Side-chain replacements in an antibody against a Methanosarcina siciliae protein

The antibody Fv covered a largely helical surface, bordered by strand and loop residues, on the HVO-2833 C-terminal domain-containing protein of Methanosarcina siciliae. Lysines, arginines and glutamates lay there among tyrosines and aliphatic side chains. All structures and shifts in binding described here came from computation, not measurement.

Target sequence: MLIWQRGPEFLFKAENLNTDFGSDLKNKIHPTAISVFPNYGLDVITDMNYYFFSKKSPCEEEFFIHTILIDPYSPIYNSYALALVPRLGSKKILKYAIYYDIEAHVRTLLEYLDKKETSSNFVLPWNEYQELLESLV

Starting antibody: VH: QVQLVQSGAEVKKPGASVKVSCKASGYTFTQFNIHWVRQAPGQGLEWMGYINPDKGIAKYNEKFRGKATMTSDTSASTAYMELSSLRSDDTAVYYCARWIDDEDDEHYWGQGTTVTVSS VL: DIVMTQSPSTLSASVGDRVTITCKASQDKVKLVAWYQQKPGKAPKLLISDNTDLASGVPSRFSGSGSGTEFTLTISSLQPDDFATYFCQQLSSSSSTFGQGTKLEIK

A model of the two together, with the target as the first chain:
């Protein structure tokens, strides 16, 4: 199922990828978003796998962005993305936010993380976010 | 390897229009926005707006809304910027540019197109 | 809209001098700044991206720094090829703005 696309690149989800794509396409399919969270010590329960189709493997800033793109209006997916931020060497988040055309949204999320309060309905109240974080470790 | 090649210089009379082209090569055209920048003689750089070739949607600096029209032709890998109702103060060099990259943060500029508006 | 105010407007210096050019942002929201060199009749040439990152093929005497509202371009030892006009640029998905330029002249 297609989630996001621009030019030759797209983000999609599948329950199970048992299909053989051939060697040319297989090198362009990369796990991303919440599917890579176990590598960061985050335990997210999901029945879907998330993939990025590109010539290049996504960077860790893109794992953050791709998690948001699953559903930018979901407080839960935005909270999963925010949980990743302390575990990144995150230097270029805003550059990728501009590239994916979600800069204003990402600035709102980062401001929430800094100020520990929200004026937006796509983030959790701070105390609920803290409870969610404890459940992921 | 990434190149932006612009159309040649134009001389126009007041009230006419002009359409500047910017042909992209060395990358997938629909992956990145193409920005347009104006530089009047002896002046600084002024951002005019961009075209998103994937969606066919333009965004304009408010100063140029209604004056500039930005489009693209994906099959030709070419962006266009059209100026209407030309005045002498539209005399400038017009650049196309690609700024945001997915990894390398490289900025690419066309060579510029001089538009001269004179009676 | 964010305004980028560049200083000085004109700078006279000699070969071998260390020079610094400053851009001040009107708001503490600017995170992505680029610096360009422009010679007469030519398109701008990228020197610095992402505040501090030296562009490919640019000599190491050029460096960028800054955060918050103040950003600087430094040339550690001027060479004859460095006499040109310099611009800062802020980048955003909603707009882009340039400083008004600094003309660097030989003294």
């Amino acid at each position: 199922m297609l989630i996001w696309q621009r030019g030759p690149e797209f983000l999609f989800k599948a329950e199970n990828l048992n299909t053989d794509f051939g060697s040319d396409l297989k090198n362009k399919i990369h796990p991303t978003a919440i599917s890579v969270f176990p590598n960061y010590g985050l335990d997210v329960i999901t029945d879907m796998n998330y993939y990025f189709f590109s010539k290049k493997s996504p960077c860790e800033e893109e794992f953050f962005i791709h998690t948001i793109l699953i559903d930018p209006y979901s407080p839960i997916y935005n909270s999963y993305a925010l949980a990743l931020v302390p575990r990144l060497g995150s230097k270029k988040i805003l550059k990728y936010a501009i590239y994916y055309d979600i800069e204003a949204h990402v600035r709102t999320l980062l401001e929430y993380l800094d100020k520990k309060e929200t004026s937006s309905n796509f983030v959790l109240p701070w105390n609920e976010y803290q409870e969610l974080l404890e459940s992921l470790v | 390897q990434v190149q932006l090649v612009q159309s040649g210089a134009e001389v126009k009379k007041p009230g006419a229009s002009v359409k500047v082209s910017c042909k992209a090569s060395g990358y997938t055209f629909t992956q990145f926005n193409i920005h347009w920048v104006r530089q009047a003689p002896g002046q600084g750089l002024e951002w005019m707006g961009y075209i998103n070739p994937d969606k066919g949607i333009a965004k304009y600096n408010e100063k140029f809304r209604g004056k500039a029209t930005m489009t693209s032709d994906t099959s030709a890998s070419t962006a266009y910027m059209e100026l209407s109702s030309l005045r002498s103060d539209d005399t400038a060099v017009y650049y196309c540019a690609r700024w945001i990259d997915d990894e390398d943060d490289e900025h690419y500029w066309g060579q510029g197109t001089t538009v001269t508006v004179s009676s | 809209d964010i305004v980028m105010t560049q200083s000085p407007s004109t700078l006279s210096a000699s070969v071998g001098d260390r020079v610094t050019i400053t851009c001040k942002a009107s708001q503490d929201k600017v995170k992505l700044v680029a610096w360009y060199q422009q010679k007469p009749g030519k398109a701008p040439k990228l020197l610095i991206s992402d505040n501090t990152d030296l562009a490919s093929g640019v000599p190491s005497r050029f460096s960028g720094s800054g955060s918050g509202t103040e950003f600087t371009l430094t040339i550690s030892s001027l060479q004859p090829d460095d006499f040109a006009t310099y611009f800062c640029q802020q980048l955003s998905s909603s707009s882009s703005t340039f400083g008004q330029g600094t003309k660097l002249e030989i003294k």

Residues are numbered sequentially along each chain. Each mutant was built on the current lead, initially the starting antibody, and compared with it.

Light S92R underperformed the start by a wide margin in silico. The serine, in CDR-L3, had hydrogen-bonded to target E103. Arginine might seem a natural partner for glutamate, but the mutant could not be placed reliably on the target, perhaps because the longer side chain did not fit.

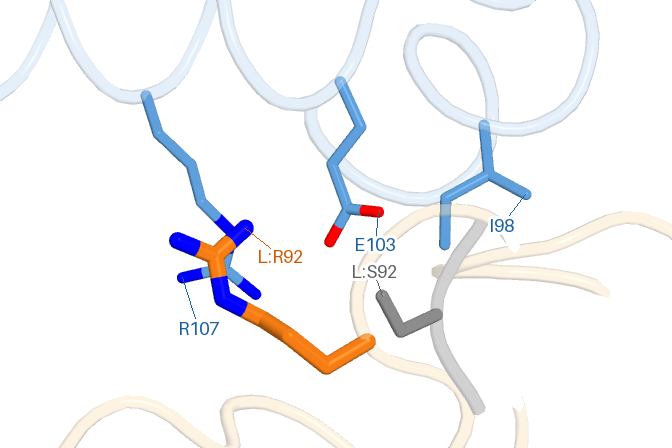
Light S92R overlaid on the earlier pose, with the old side chain gray, the new one orange, and target I98, E103 and R107 blue. Each close-up shows one of several predicted models, with close polar atoms joined by dashes; the discussion ignores those that don't recur across predictions.

Next door, light S93R also fell far behind in silico. This serine had rested against target I98 and hydrogen-bonded to target E103 through both backbone and side chain. No dependable pose emerged with arginine, which probably disrupted that close fit.

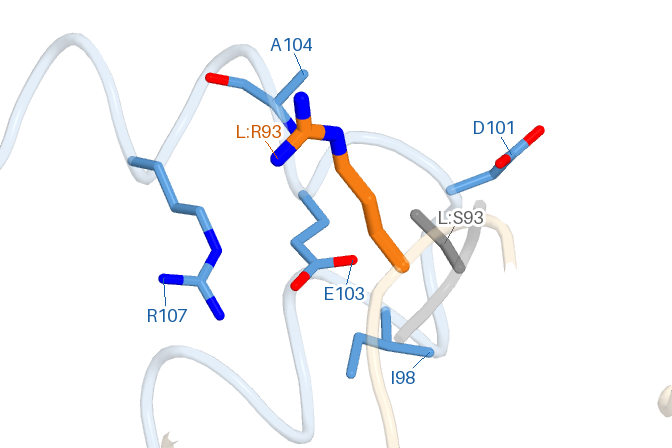
Light S93R overlaid on the earlier pose, near target I98, E103 and R107.

Heavy Q31G underperformed severely in silico. In CDR-H1, the glutamine had lain against target P8 and Y99 and hydrogen-bonded to target E9 and Y99, while its backbone bonded to target R6. Glycine has no side chain to do that work, which may explain why the binding mode became uncertain.

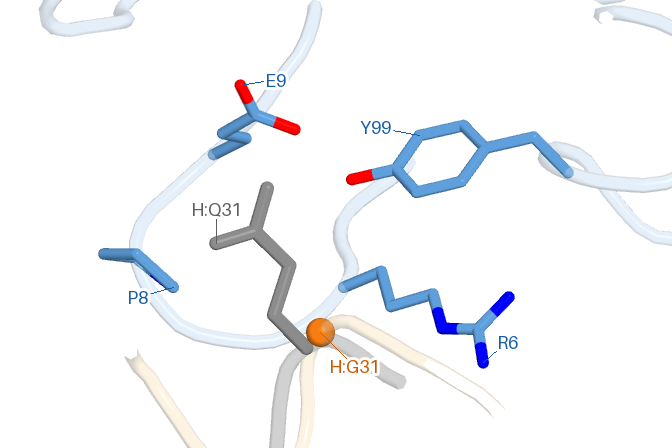
Heavy Q31G with target R6, P8, E9 and Y99.

With heavy D104F, in CDR-H3, predicted performance dropped steeply. The mutant had no reliable pose, yet the aspartate had made no lasting contact with the target, so the contacts leave the loss unexplained.

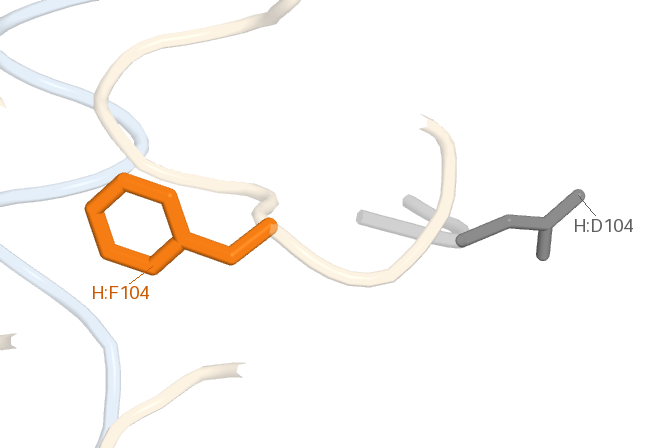
Heavy D104F overlaid on the earlier pose, with no target residue near enough to draw.

Heavy D102T outperformed the start in silico and became the current lead. This CDR-H3 aspartate had formed a salt bridge with target K56 and a backbone hydrogen bond to target Y96, and had touched target Y99, but it also sat near the negative charge of target E9. Threonine nestled against both tyrosines. Elsewhere, heavy D105 traded its contact with target K95 for a salt bridge to target K92, and light D50 paired with target K95. Relief of charge repulsion plausibly outweighed the lost bridge.

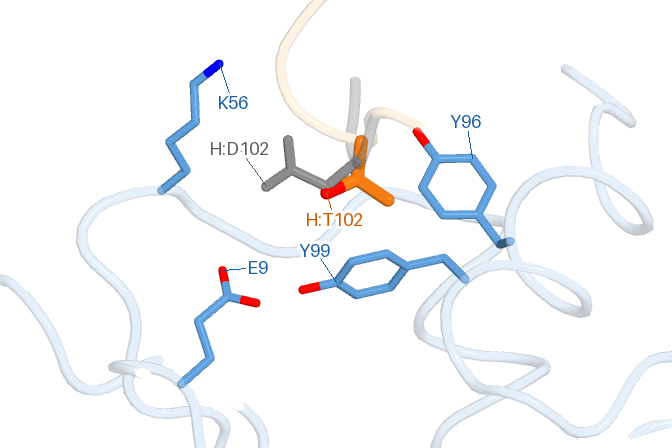
Heavy D102T with target E9, K56, Y96 and Y99.

On that background, heavy Q31D greatly underperformed in silico. Glutamine had hydrogen-bonded to target E9 and Y99, whereas aspartate gave no trustworthy pose. It is shorter, lacks the amide's hydrogen-bond donor and could repel the glutamate. Together with the glycine result, this suggested that the glutamine side chain itself mattered.

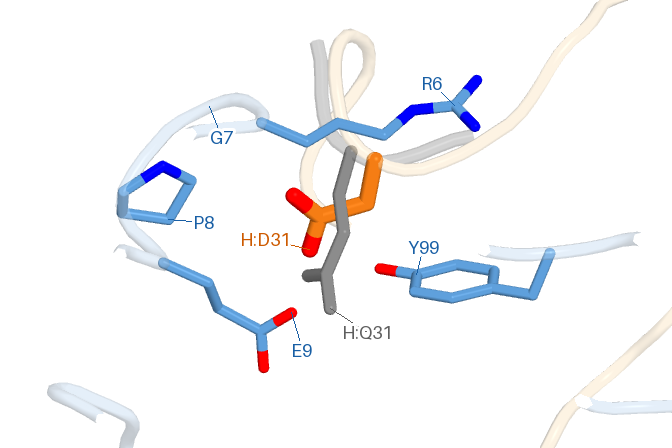
Heavy Q31D with target R6, P8, E9 and Y99.

Heavy T102I roughly matched the current lead in silico, and threonine stayed. Isoleucine still leaned on target Y96 and Y99 and added a backbone hydrogen bond to the former, while a few CDR-L1 contacts shifted. Either uncharged, beta-branched residue appeared to suit the site.

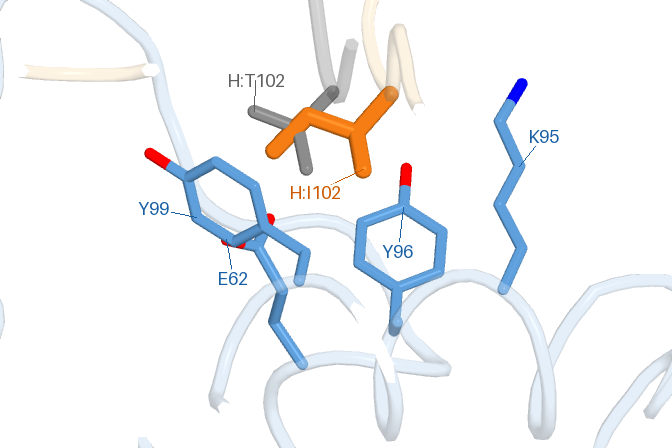
Heavy T102I with target E62, K95, Y96 and Y99.

Light V30L, in CDR-L1, outperformed the current lead in silico and was carried forward. Valine had made no consistent target contact. Leucine reached target L94 and hydrogen-bonded through its backbone to target R107, taking over roles from light K31 and K29, respectively. Its extra length probably allowed a better hydrophobic fit against the helical surface.

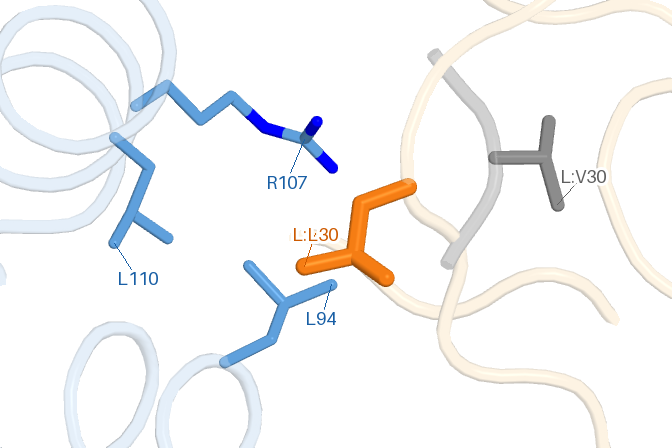
Light V30L with target L94, R107 and L110, the earlier antibody overlaid on the new pose.

Retried alongside light L30, heavy T102I came out about level in silico and was not kept. Contact with target Y96 and Y99 persisted, but threonine's backbone hydrogen bond to target K56 disappeared, as did a salt bridge between heavy E103 and target K55. A hydrogen bond gained between heavy Q31 and target Y99 may have compensated.

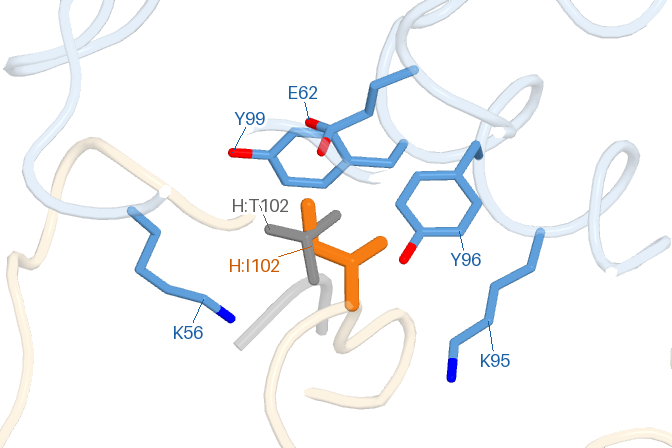
Heavy T102I with target K56, E62, K95, Y96 and Y99.

Light S92Y underperformed in silico. In the current lead, the serine only grazed target I98 and E103. Tyrosine lay against target R107, but among other shifts, light L30 lost contact with target L94 while light L32 gained it. As with arginine, bulk here seemed to unsettle the surrounding interface.

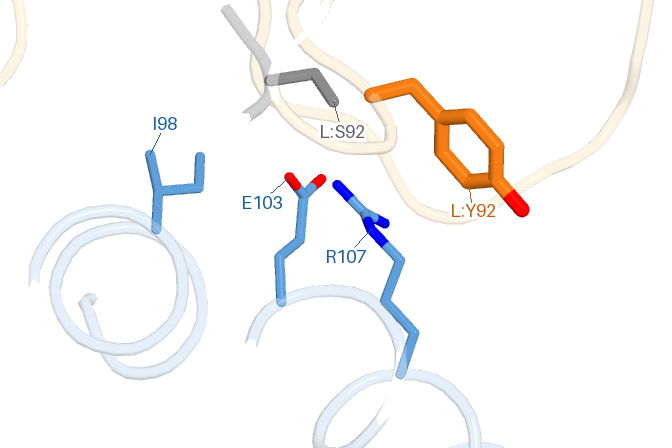
Light S92Y with target I98, E103 and R107.

The replacement light L91G trailed the current lead badly in silico. Leucine had scarcely brushed target I98, so direct contact hardly explains why the mutant lacked a convincing pose. The side chain may have supported the shape of CDR-L3, which flexible glycine could loosen.

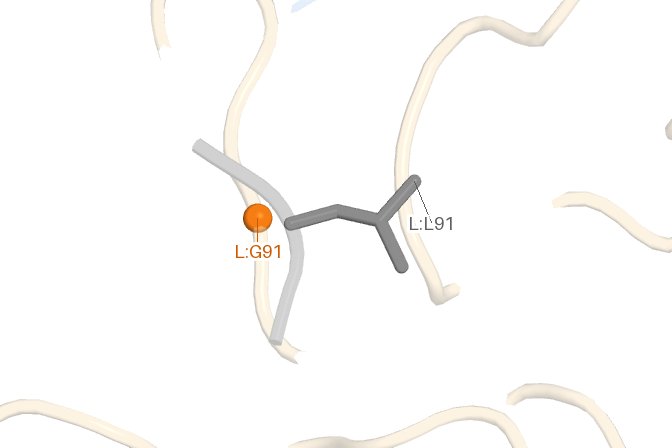
Light L91G overlaid on the earlier pose, with no target residue within drawing range.

In CDR-L2, light D50W underperformed in silico. Aspartate had formed a salt bridge with target K92. Tryptophan spread across target K92, L94 and K95, while light L32 moved from target K95 to L94. Broader contact apparently did not repay the loss of a negative charge beside these lysines.

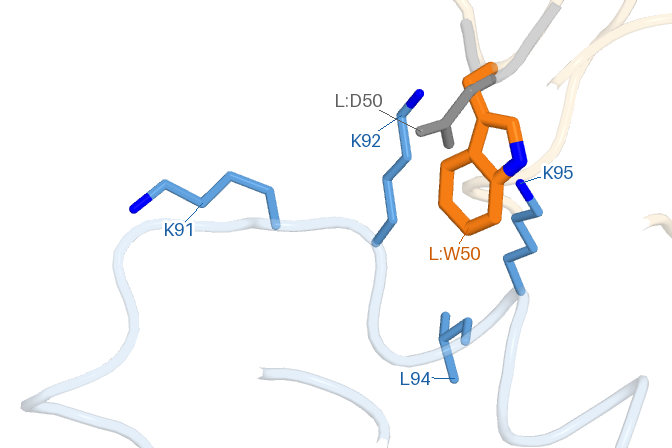
Light D50W with target K91, K92, L94 and K95.

Light K31T made little difference in silico and was set aside. Lysine and threonine alike only skimmed target L94, consistent with a peripheral role for this CDR-L1 side chain.

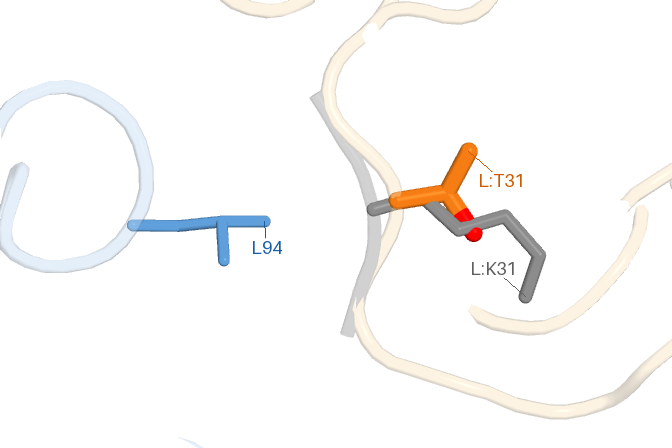
Light K31T with target L94.

Heavy W99F outperformed the current lead in silico and took its place. Neither aromatic residue, at the start of CDR-H3, held a steady contact with the target, so the effect was presumably indirect. Heavy Q31 exchanged a backbone hydrogen bond to target Y99 for a side-chain bond and packing, and light L32 replaced light S93 against target I98. The smaller ring may have let the loops settle differently.

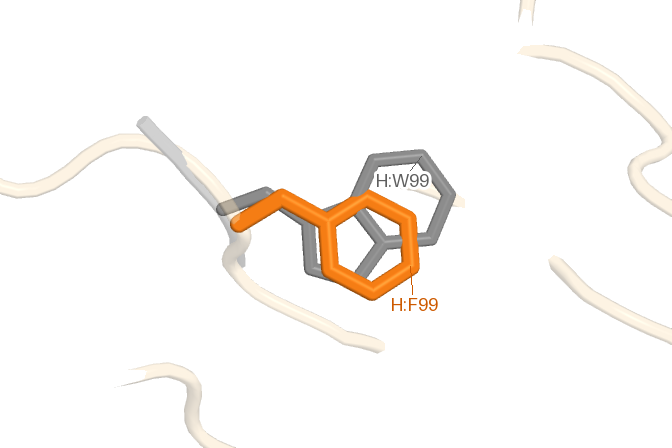
Heavy W99F, with no target residue close enough to show.

Heavy I100V performed on a par with the current lead in silico and was not adopted. The CDR-H3 isoleucine had spanned target I98 and Y99. Valine retained only the tyrosine contact, and heavy D101 lost its backbone hydrogen bond to target K95, at no evident cost.

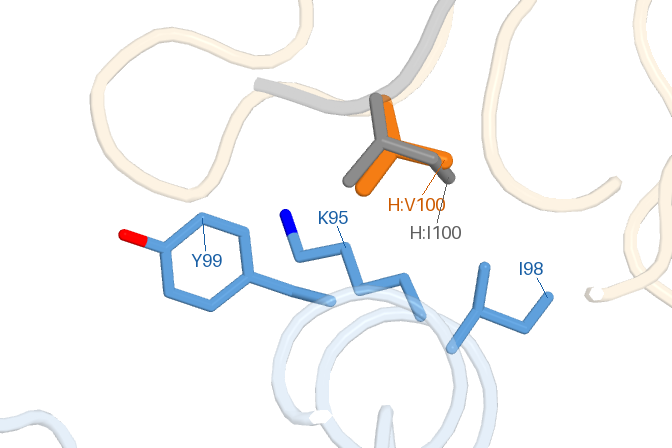
Heavy I100V with target K95, I98 and Y99.

Heavy I100L neither outperformed nor underperformed in silico, so isoleucine remained. Leucine touched target K95 as well as I98 and Y99, and light T52 gained a hydrogen bond to target K92. Those gains may have been offset as heavy D101 lost its bond to target K95 and heavy D105 its salt bridge to target K92.

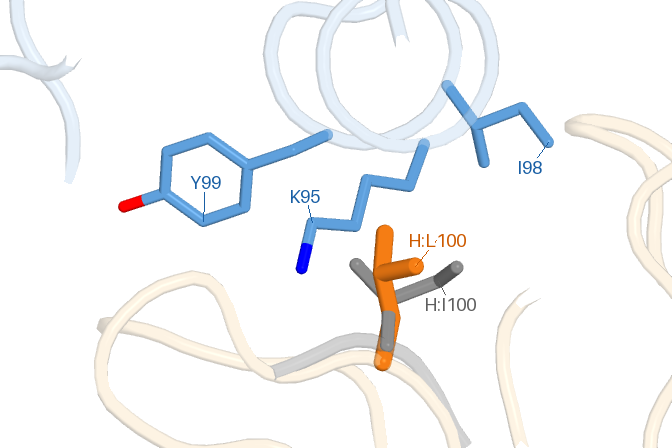
Heavy I100L with target K95, I98 and Y99.

The best design overall carried heavy W99F + heavy D102T + light V30L, and it far outperformed the starting antibody in silico, with a confidently modelled interface.

Final antibody: VH: QVQLVQSGAEVKKPGASVKVSCKASGYTFTQFNIHWVRQAPGQGLEWMGYINPDKGIAKYNEKFRGKATMTSDTSASTAYMELSSLRSDDTAVYYCARFIDTEDDEHYWGQGTTVTVSS VL: DIVMTQSPSTLSASVGDRVTITCKASQDKLKLVAWYQQKPGKAPKLLISDNTDLASGVPSRFSGSGSGTEFTLTISSLQPDDFATYFCQQLSSSSSTFGQGTKLEIK

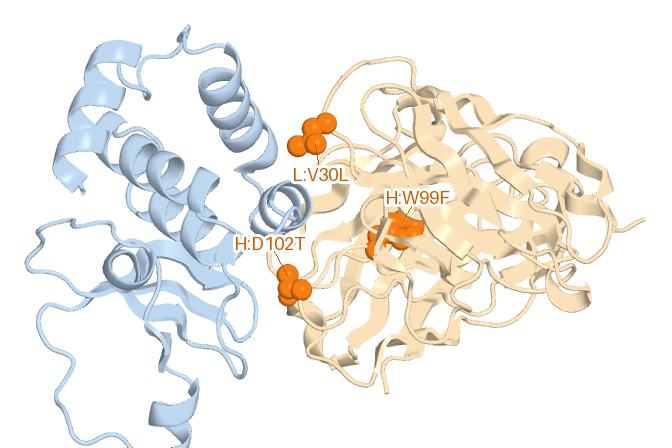
The whole final complex, with the target pale blue, the antibody pale orange and the side chains that differ from the start as orange spheres.

Taken together, the predictions favored an antibody that surrounded target I98 and Y99 and supplied polar partners nearby. On the heavy chain, that meant glutamine at 31 to bond with target E9 and Y99, an aliphatic residue at 100, and uncharged threonine or isoleucine at 102 against the target's tyrosines. Phenylalanine was preferred to tryptophan at heavy 99. Heavy T30, N33, N52 and D54 engaged target R6, although they were never varied. On the light chain, the predictions favored leucine at 30 to reach target L94, small serines at 92 and 93 near target E103, and aspartate at 50, which joined light D53 and heavy D105 in facing the target's lysines.

The choices to avoid, by the same predictions, were negative charge near target E9, bulky side chains at light 50, 92 or 93, and glycine at heavy 31. Glycine at light 91 and phenylalanine at heavy 104 were also strongly disfavored, so little direct contact did not make a position safe to change.